# A nanobody against a DUF2237 protein, one side chain at a time

Our starting design is a nanobody of 118 residues, modelled with its three binding loops and part of its framework resting against the target, a DUF2237 domain-containing protein. Every structure and every change in binding we discuss comes from computer prediction, with nothing measured in the lab.

Target sequence: MSPKNVLGTELKSCSCSPMTGWYRDGSCRTDISDQGMHTVCAVITEQFLSYSKAQGNDLSTPQIGFPGLKKGDHWCLCAPRWKEAFEDGMAPLIDLEATDESTLKLIDMDVLKKFSHNR

Starting nanobody: QVQLVESGGGLVQPGGSLRLSCVASGFTGSSYSSNWFRQAPGKEREFVAGVVRRNGRTYYADSVKGRFTVSRDDAKNTVYLQMNSLKPEDTGVYYCKRDIRGPLDALWGQGTQVTVSS

The predicted pose of the binder on its target:
Amino acid sequence: MSPKNVLGTELKSCSCSPMTGWYRDGSCRTDISDQGMHTVCAVITEQFLSYSKAQGNDLSTPQIGFPGLKKGDHWCLCAPRWKEAFEDGMAPLIDLEATDESTLKLIDMDVLKKFSHNR
Amino acid sequence: QVQLVESGGGLVQPGGSLRLSCVASGFTGSSYSSNWFRQAPGKEREFVAGVVRRNGRTYYADSVKGRFTVSRDDAKNTVYLQMNSLKPEDTGVYYCKRDIRGPLDALWGQGTQVTVSS
């Protein structure tokens, strides 16, 4: 069975440049081994990167297995981190077609729809 | 009715300082970040600096880090931008933005002009 997105359709690729996802296959698909729930396909901005670094989640510095992100990149963010950003008014826009359906366990659909980024 | 009003802009020489204020009225929301943006003529608005309401942590664009400081006075519902070591490239209209629970629900001020020129 193919993974589904939050819209109930087939989960689409988030990004292969940079290569994202828990399995580094471009998909925000998840399973029980993905304790961070890297399920939210987000569109990265400079203000979000600065905010996220200040919250202890530095997404801008390259490291082994992590390319470092820049403005305009798409990336599979941890759903709890996206939720924290939403509560702080700093959540980035998301690609709903590339966001895994398990995100709905943490974040309501009517919230996610407000952040929709057009592919 | 929520309004954001910036003040403190002006003309200053390179190396000088200015302190901008952003006063919010009519807002009672519980979760937000306050952000400063600026726009030079012919350029897009760019992020400058911000502060999270929840925990008071501040964050900065690389171009201003070490020179600018965000602070707040919650009793006055005011956020400040202290700008030190100003450069001509800091010239522009500075806007405060209050980011609430959605990109379409963000509030912008009218802007205050900052001009750094000898």

Numbering runs sequentially along each chain, without an antibody numbering scheme.

Let's begin with the binder's CDR2. Tyr59 lies against the target's Ser50, Tyr51 and Met90, and Val52 against its Tyr51 and Asp88. Arg54 forms salt bridges to the target's Glu84 and Asp88, while Asn55 and Arg57 hydrogen-bond to its Gln55 and Ala54 backbone, respectively. Framework Phe47 rests on the target's Gln47 and Ser50.

In CDR1, Ser33 hydrogen-bonds to the backbone of the target's Asp88 and touches its Met90. In CDR3, Arg101 meets the target's Phe86, and Pro103 its Leu93, Lys114 and Phe115. This design is our current lead, and each candidate makes replacements in whichever binder leads at the time.

## 1. p.Ser33His and p.Pro103Glu

Together, p.Ser33His and p.Pro103Glu have a strongly unfavorable predicted effect on binding. The model cannot place this candidate with confidence, so we have only the old contacts to reason from. Histidine may crowd the spot where Ser33 meets the target's Asp88 and Met90, and glutamate brings charge to a largely nonpolar patch. Either could be responsible, and we keep neither.

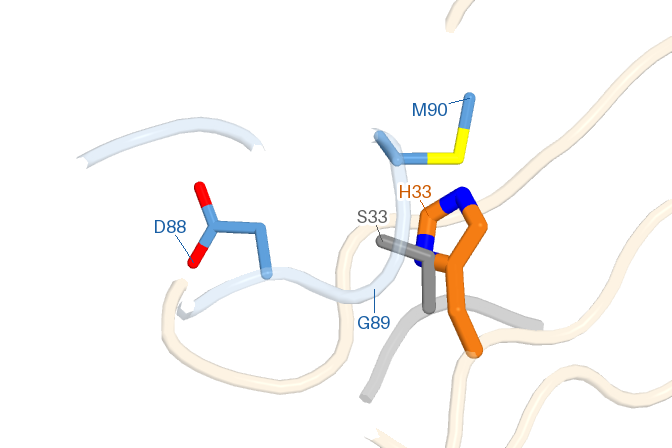
Here is p.Ser33His beside the target's Asp88, Gly89 and Met90, with the old side chain gray, the new one orange and target residues blue, as in all the close-ups. These views use one predicted model apiece and draw its polar contacts as dashes; some don't hold up in repeat predictions, and the text doesn't count them.

## 2. p.Tyr59Trp

The prediction classes p.Tyr59Trp as sharply affinity-reducing. Tyrosine fits against the target's Ser50, Tyr51 and Met90, whereas tryptophan yields no reliable pose. Both are aromatic, so we might infer that this site cares about the ring's size and shape. The current lead stands.

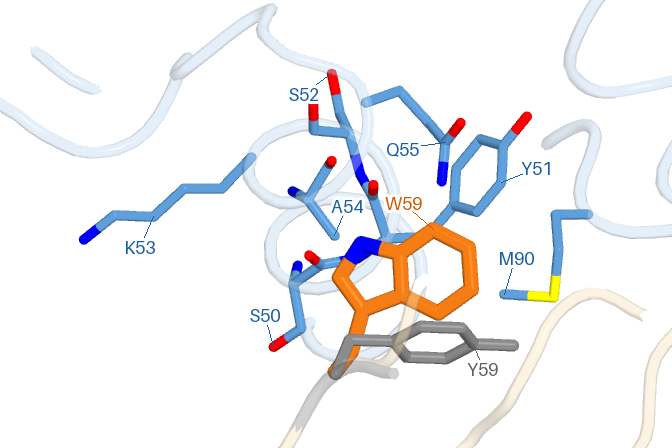
The p.Tyr59Trp variant is laid onto the earlier design's pose, near target residues Ser50 through Gln55 and Met90.

## 3. p.Asp99Asn

For the p.Asp99Asn variant, the predicted strength of binding grows. In CDR3, Asp99 only grazes the target's Asp88, Gly89 and Met90, and asparagine just brushes Gly89. A plausible explanation is that we remove a negative charge near the target's Asp88 while keeping much the same shape.

Other binder residues adjust. Arg54 now packs against the target's Asp88, and Pro103 and Leu104 against its Phe86. Pro103 leaves the target's Leu93 and Phe115, and Ser33 loses a bond between backbones. This candidate becomes the current lead.

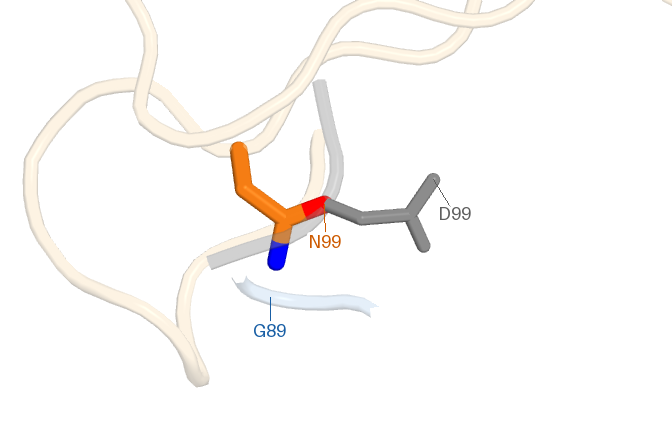
The replacement p.Asp99Asn is shown next to the target's Gly89.

## 4. p.Val52Glu and p.Lys97Pro

Per the model, combining p.Val52Glu with p.Lys97Pro probably lowers affinity a great deal. No dependable pose emerges. Val52 lies against the target's Tyr51 and Asp88, where glutamate would put acid beside acid. Lys97 has no consistent target contact, but proline could distort the base of CDR3. We cannot separate these possibilities, and both replacements are dropped.

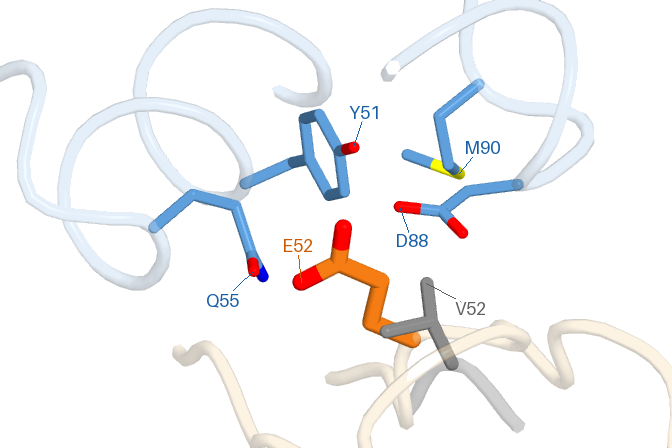
Here p.Val52Glu is laid onto the earlier design's pose, among the target's Tyr51, Gln55, Asp88 and Met90.

## 5. p.Leu104Pro

What p.Leu104Pro does, basically, is reduce predicted binding. The binder's leucine reaches the target's Phe86, Lys114 and Phe115, while proline makes only glancing contact with Lys114. This patch of aromatic rings and a lysine's hydrocarbon stem seems to need more reach than proline offers. Leucine stays.

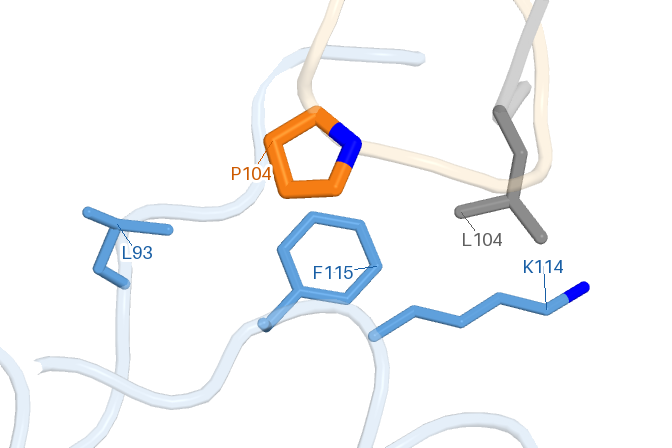
This view of p.Leu104Pro lays the old binder onto the new pose, with the target's Leu93, Lys114 and Phe115.

## 6. p.Pro103Thr

For the p.Pro103Thr variant, we'd expect weaker binding than the current lead's. Proline rests on the target's Phe86, whereas threonine merely skims its Phe115. The binder's Leu104 trades Phe86 for the target's Leu93, and Arg54 loses packing with the target's Glu84. Fresh contacts from the binder's Asn99 and Arg101 apparently do not compensate. Proline may help hold the loop in shape, and we retain it.

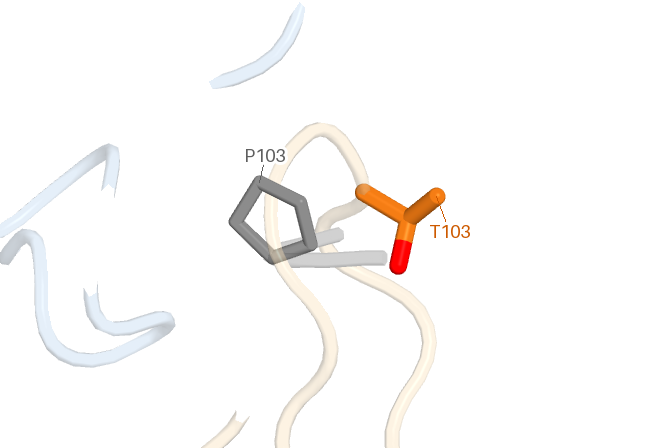
For p.Pro103Thr, the old binder is laid onto the new pose, and no target residue is near enough to be drawn.

## 7. p.Ser31Thr and p.Leu104Trp

The predicted effect of p.Ser31Thr with p.Leu104Trp is favorable. Binder position 31 has no lasting target contact as either residue. Tryptophan meets the same target residues as leucine, Phe86, Lys114 and Phe115, but offers them a broader surface. Meanwhile the binder's Asn35 and Asn99 settle against the target's Met90 and Gly89, respectively. This comparison alone cannot divide the credit, and both replacements enter the current lead.

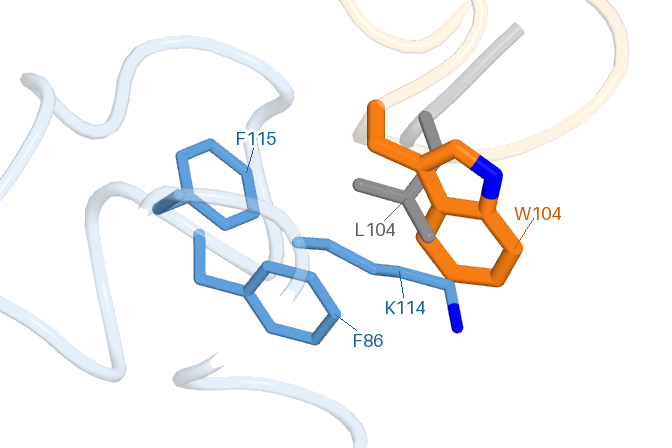
The replacement p.Leu104Trp appears with the target's Phe86, Lys114 and Phe115.

## 8. p.Tyr59Asn

Our computed classification for p.Tyr59Asn is strongly affinity-reducing. Tyrosine covers the target's Ser50, Tyr51, Ala54 and Met90, while asparagine instead hydrogen-bonds to its Gln55 and Asp88. Next door, the binder's Tyr60 loses its backbone bond to the target's Ser50, and Arg54 loses packing with the target's Glu84. New hydrogen bonds seem a poor exchange for a well-fitted ring, so we keep tyrosine.

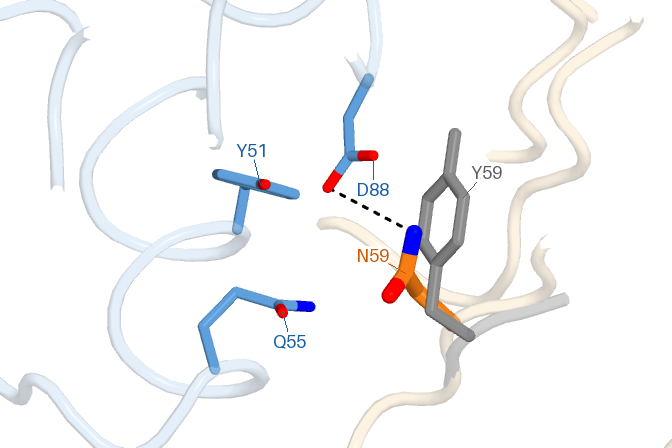
With the old binder laid onto the new pose, p.Tyr59Asn is seen beside the target's Tyr51, Gln55 and Asp88.

## 9. p.Val52Thr

With p.Val52Thr, the modelled strength of binding shrinks drastically. Threonine is about valine's size, with a hydroxyl in place of a methyl. It keeps contact with the target's Asp88 but loses Tyr51, and the whole binder shifts. Its Ser33 leaves the target's Met90, its Phe47 leaves Glu46, and the target's Gln55 bonds to Arg57 instead of Arg54. The target's Tyr51 apparently wants a nonpolar neighbor here, and valine stays.

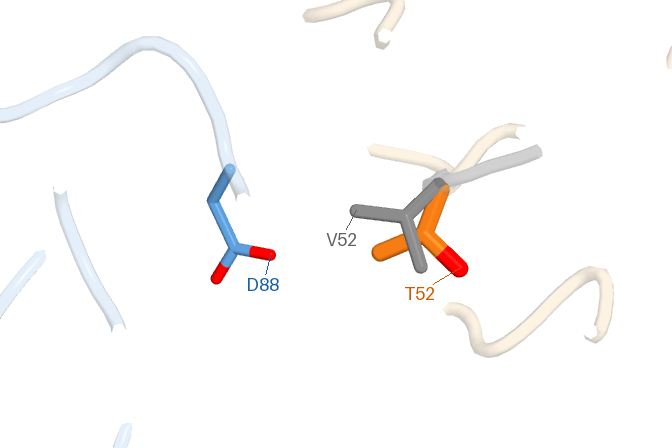
The replacement p.Val52Thr is drawn with the target's Asp88, the old binder laid onto the new pose.

## 10. p.Trp104Leu

According to the model, p.Trp104Leu probably lowers affinity for the target. Leucine still touches the target's Phe86, Lys114 and Phe115. Elsewhere, the binder's Ser33 and Arg57 gain contacts, while its Phe37 loses the target's Gln47.

Notice that Thr31 is still present, so this reversal isolates position 104. Tryptophan itself helps, presumably by covering the same patch more fully, and it remains in the current lead.

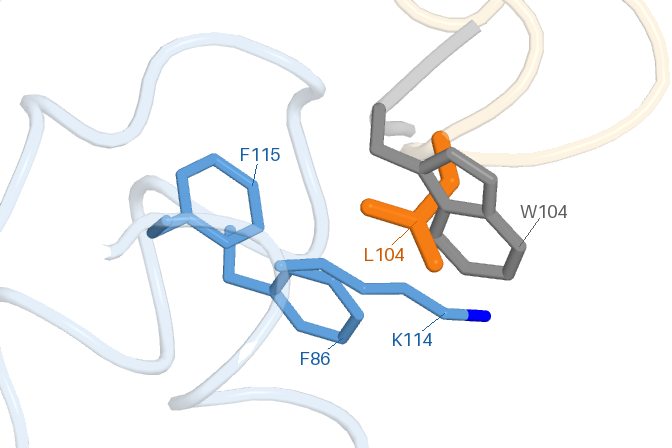
Here p.Trp104Leu faces the target's Phe86, Lys114 and Phe115.

## 11. p.Arg57His and p.Tyr59Trp

Basically, p.Arg57His plus p.Tyr59Trp is predicted to reduce binding severely. The model settles on no trustworthy pose. Histidine may be too short to copy Arg57's bond to the backbone of the target's Ala54. But tryptophan at 59 already had this effect alone in an earlier lead, so we learn little about histidine. Neither goes forward.

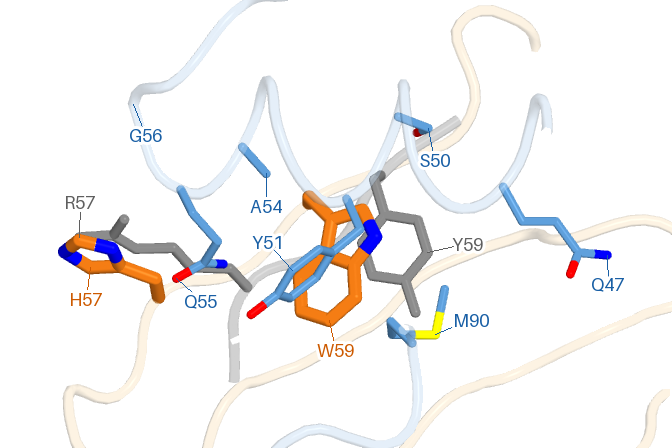
The replacements p.Tyr59Trp and p.Arg57His are shown with target residues including Ser50, Tyr51, Ala54 and Met90.

## 12. p.Ser33Gly

We'd expect the p.Ser33Gly variant to bind far more weakly than the current lead. Serine here hydrogen-bonds to the backbone of the target's Gly89 and rests on its Met90. Glycine hardly reaches Asp88 or Met90. The binder's Asn35 gains a bond to the target's Gln47, but its Phe37, Arg54 and Asn99 all lose packing. We probably give up a small anchor and loosen CDR1 at once, so serine is retained.

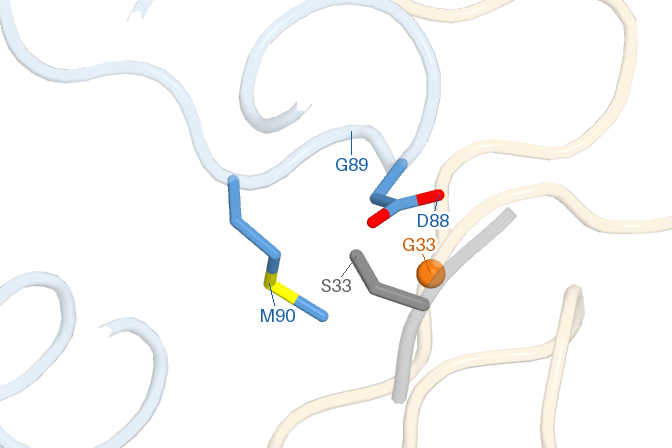
This close-up shows p.Ser33Gly against the target's Asp88, Gly89 and Met90.

## 13. p.Tyr59Glu

For p.Tyr59Glu, the computed effect on binding is highly unfavorable. Tyrosine's seat on the target's Ser50, Tyr51, Ala54 and Met90 gives way to an uncertain pose. Glutamate lacks the ring, and its charge would likely be costly to bury on this uncharged surface. The current lead is unchanged.

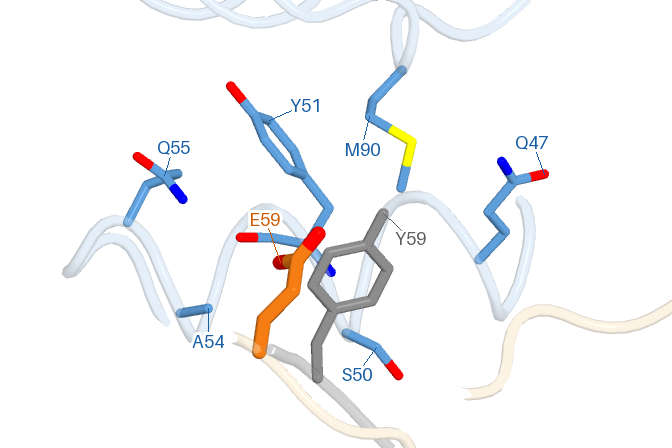
The replacement p.Tyr59Glu sits among the target's Gln47, Ser50, Tyr51, Ala54, Gln55 and Met90.

## 14. p.Tyr32Ser

The prediction puts p.Tyr32Ser in the affinity-enhancing class. For all its bulk, the binder's tyrosine only skirts the target's Glu87, Asp88 and Gly89, whereas serine tucks against Asp88. Neighboring Ser33 moves its hydrogen bond from the backbone of the target's Gly89 to that of Asp88. The binder's Asn35 and Arg54 lose some packing, yet a smaller residue seems to let CDR1 fit more snugly. This candidate becomes the current lead.

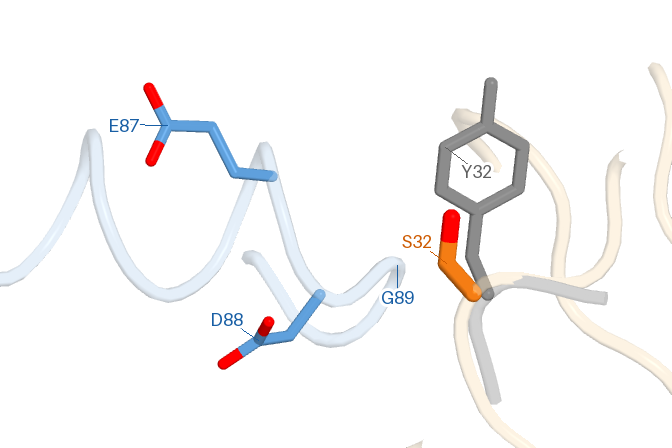
Here is p.Tyr32Ser alongside the target's Glu87, Asp88 and Gly89.

## 15. p.Arg57Lys

In the p.Arg57Lys variant, predicted binding strength persists at about the same level. Arginine hydrogen-bonds to the backbone of the target's Ala54, while lysine only lightly touches Ala54 and Gln55. That bond therefore looks dispensable, at least when a long, positive side chain remains. With no clear gain, we keep arginine.

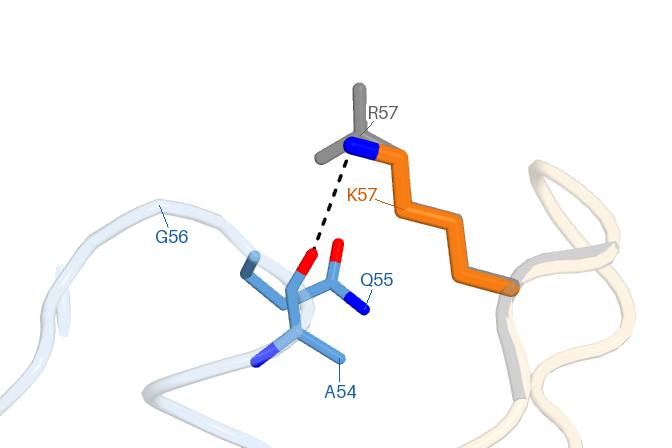
The replacement p.Arg57Lys is shown near the target's Ala54, Gln55 and Gly56.

## 16. p.Asp105Glu

Per the model, p.Asp105Glu probably lowers affinity. Neither acid holds a steady contact with the target, so direct interactions don't explain this. The binder's Ser32 and Asn99 gain bonds to the target's backbone, but Trp104 comes off the target's Phe115. Perhaps the longer side chain unsettles its tryptophan neighbor. Aspartate stays.

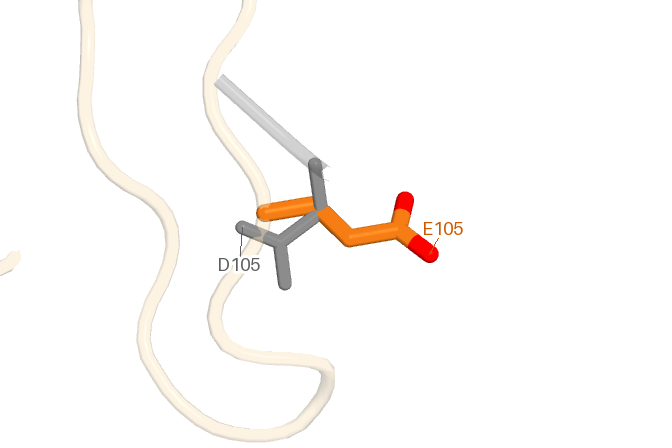
The replacement p.Asp105Glu is shown with no target residue close enough to draw.

## 17. p.Tyr59Arg

What p.Tyr59Arg does in the model is cut binding sharply. Arginine abandons tyrosine's place on the target's Ser50, Tyr51, Ala54 and Met90, reaching instead to Gln55 and forming a salt bridge with Asp88. The binder moves. Its Asn35 and Phe37 pick up the target's Met90, while its Ser32, Ser33 and Phe47 lose packing. Even a complementary charge seems unable to stand in for the ring, and tyrosine remains.

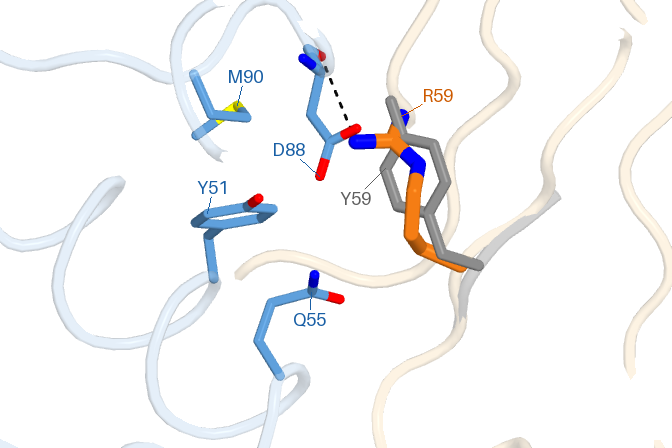
For p.Tyr59Arg, the old binder is laid onto the new pose, with the target's Tyr51, Gln55, Asp88 and Met90.

## 18. p.Ser33Val and p.Pro103Lys

With p.Ser33Val and p.Pro103Lys, we'd expect binding to be much weaker than the current lead's. Valine touches the target's Asp88 and Met90 but has no hydroxyl to bond with the Asp88 backbone. Lysine gives up proline's contact with the target's Phe115 and scarcely meets Gly89. The binder's Val52 and Phe37 also lose packing, and its Asp62 gains a backbone bond to the target's Glu46 but brings like charges together. We cannot assign the loss to one replacement, and both are set aside.

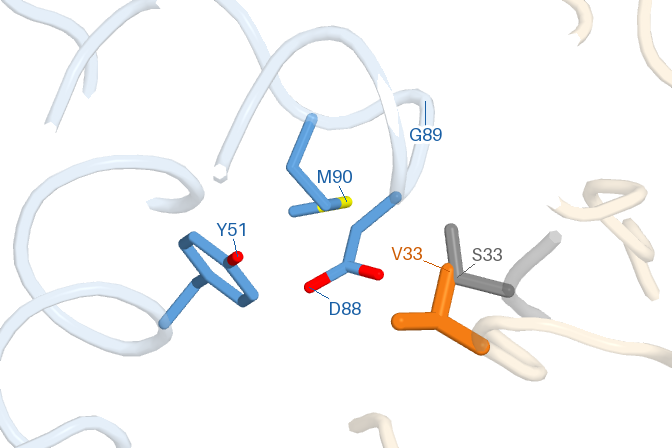
The replacement p.Ser33Val appears among the target's Tyr51, Asp88, Gly89 and Met90.

## 19. p.Arg54Gly and p.Arg57Tyr

The pairing of p.Arg54Gly and p.Arg57Tyr has a very unfavorable predicted effect on binding. No convincing pose is found. Glycine cannot make Arg54's salt bridges to the target's Glu84 and Asp88, and tyrosine may not suit Arg57's place beside the target's Ala54. The salt bridges are a natural suspect, but neither replacement is tested alone. The current lead stands.

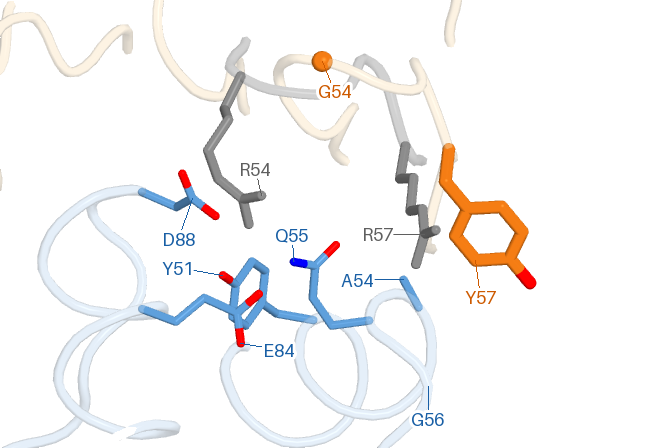
Here p.Arg54Gly and p.Arg57Tyr are shown with target residues including Ala54, Gln55, Glu84 and Asp88.

## What this target wants from a binder

The best design overall is candidate 14, carrying p.Ser31Thr, p.Tyr32Ser, p.Asp99Asn and p.Leu104Trp. It is predicted to bind far better than the starting design, with a confidently modelled interface.

Final nanobody: QVQLVESGGGLVQPGGSLRLSCVASGFTGSTSSSNWFRQAPGKEREFVAGVVRRNGRTYYADSVKGRFTVSRDDAKNTVYLQMNSLKPEDTGVYYCKRNIRGPWDALWGQGTQVTVSS

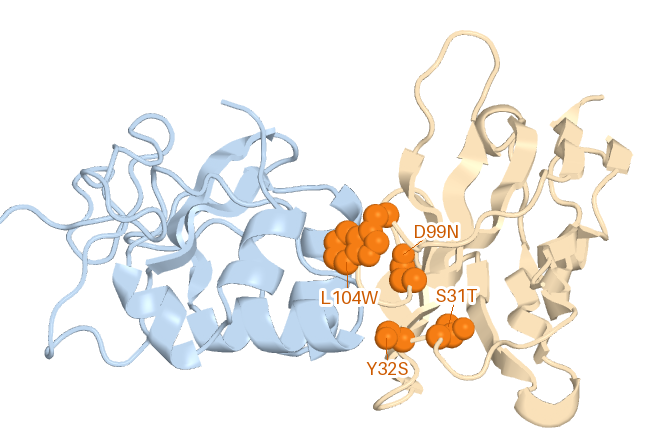
The whole final complex shows the target in pale blue and the binder in pale orange, with side chains that differ from the start as orange spheres.

So what do the predictions favor? In CDR2, they favor tyrosine at 59 against the target's helical Ser50, Tyr51 and Ala54 and its loop residue Met90, with nonpolar valine at 52 beside the target's Tyr51. They also support keeping Arg54 opposite the target's Glu84 and Asp88, though its contribution is never isolated. Binder position 57 accepts arginine or lysine. Framework Phe37 and Phe47, both untested, add packing around the target's Gln47.

Along the target's stretch from Asp88 to Met90, the predictions favor small, uncharged, polar binder residues: serine at 32 and 33, and asparagine at 99. Against the target's Lys114 and Phe115, they favor proline at 103 and a broad tryptophan at 104, with aspartate kept at 105. Thr31 comes along without evidence of its own benefit.

The predictions argue against a larger ring, a small amide or either charge at binder position 59, and against added polarity at 52. They also disfavor removing the side chain at 33, keeping a negative charge at 99, or shrinking 104. Above all, they suggest we avoid buying a new hydrogen bond or salt bridge at the cost of packing that already fits.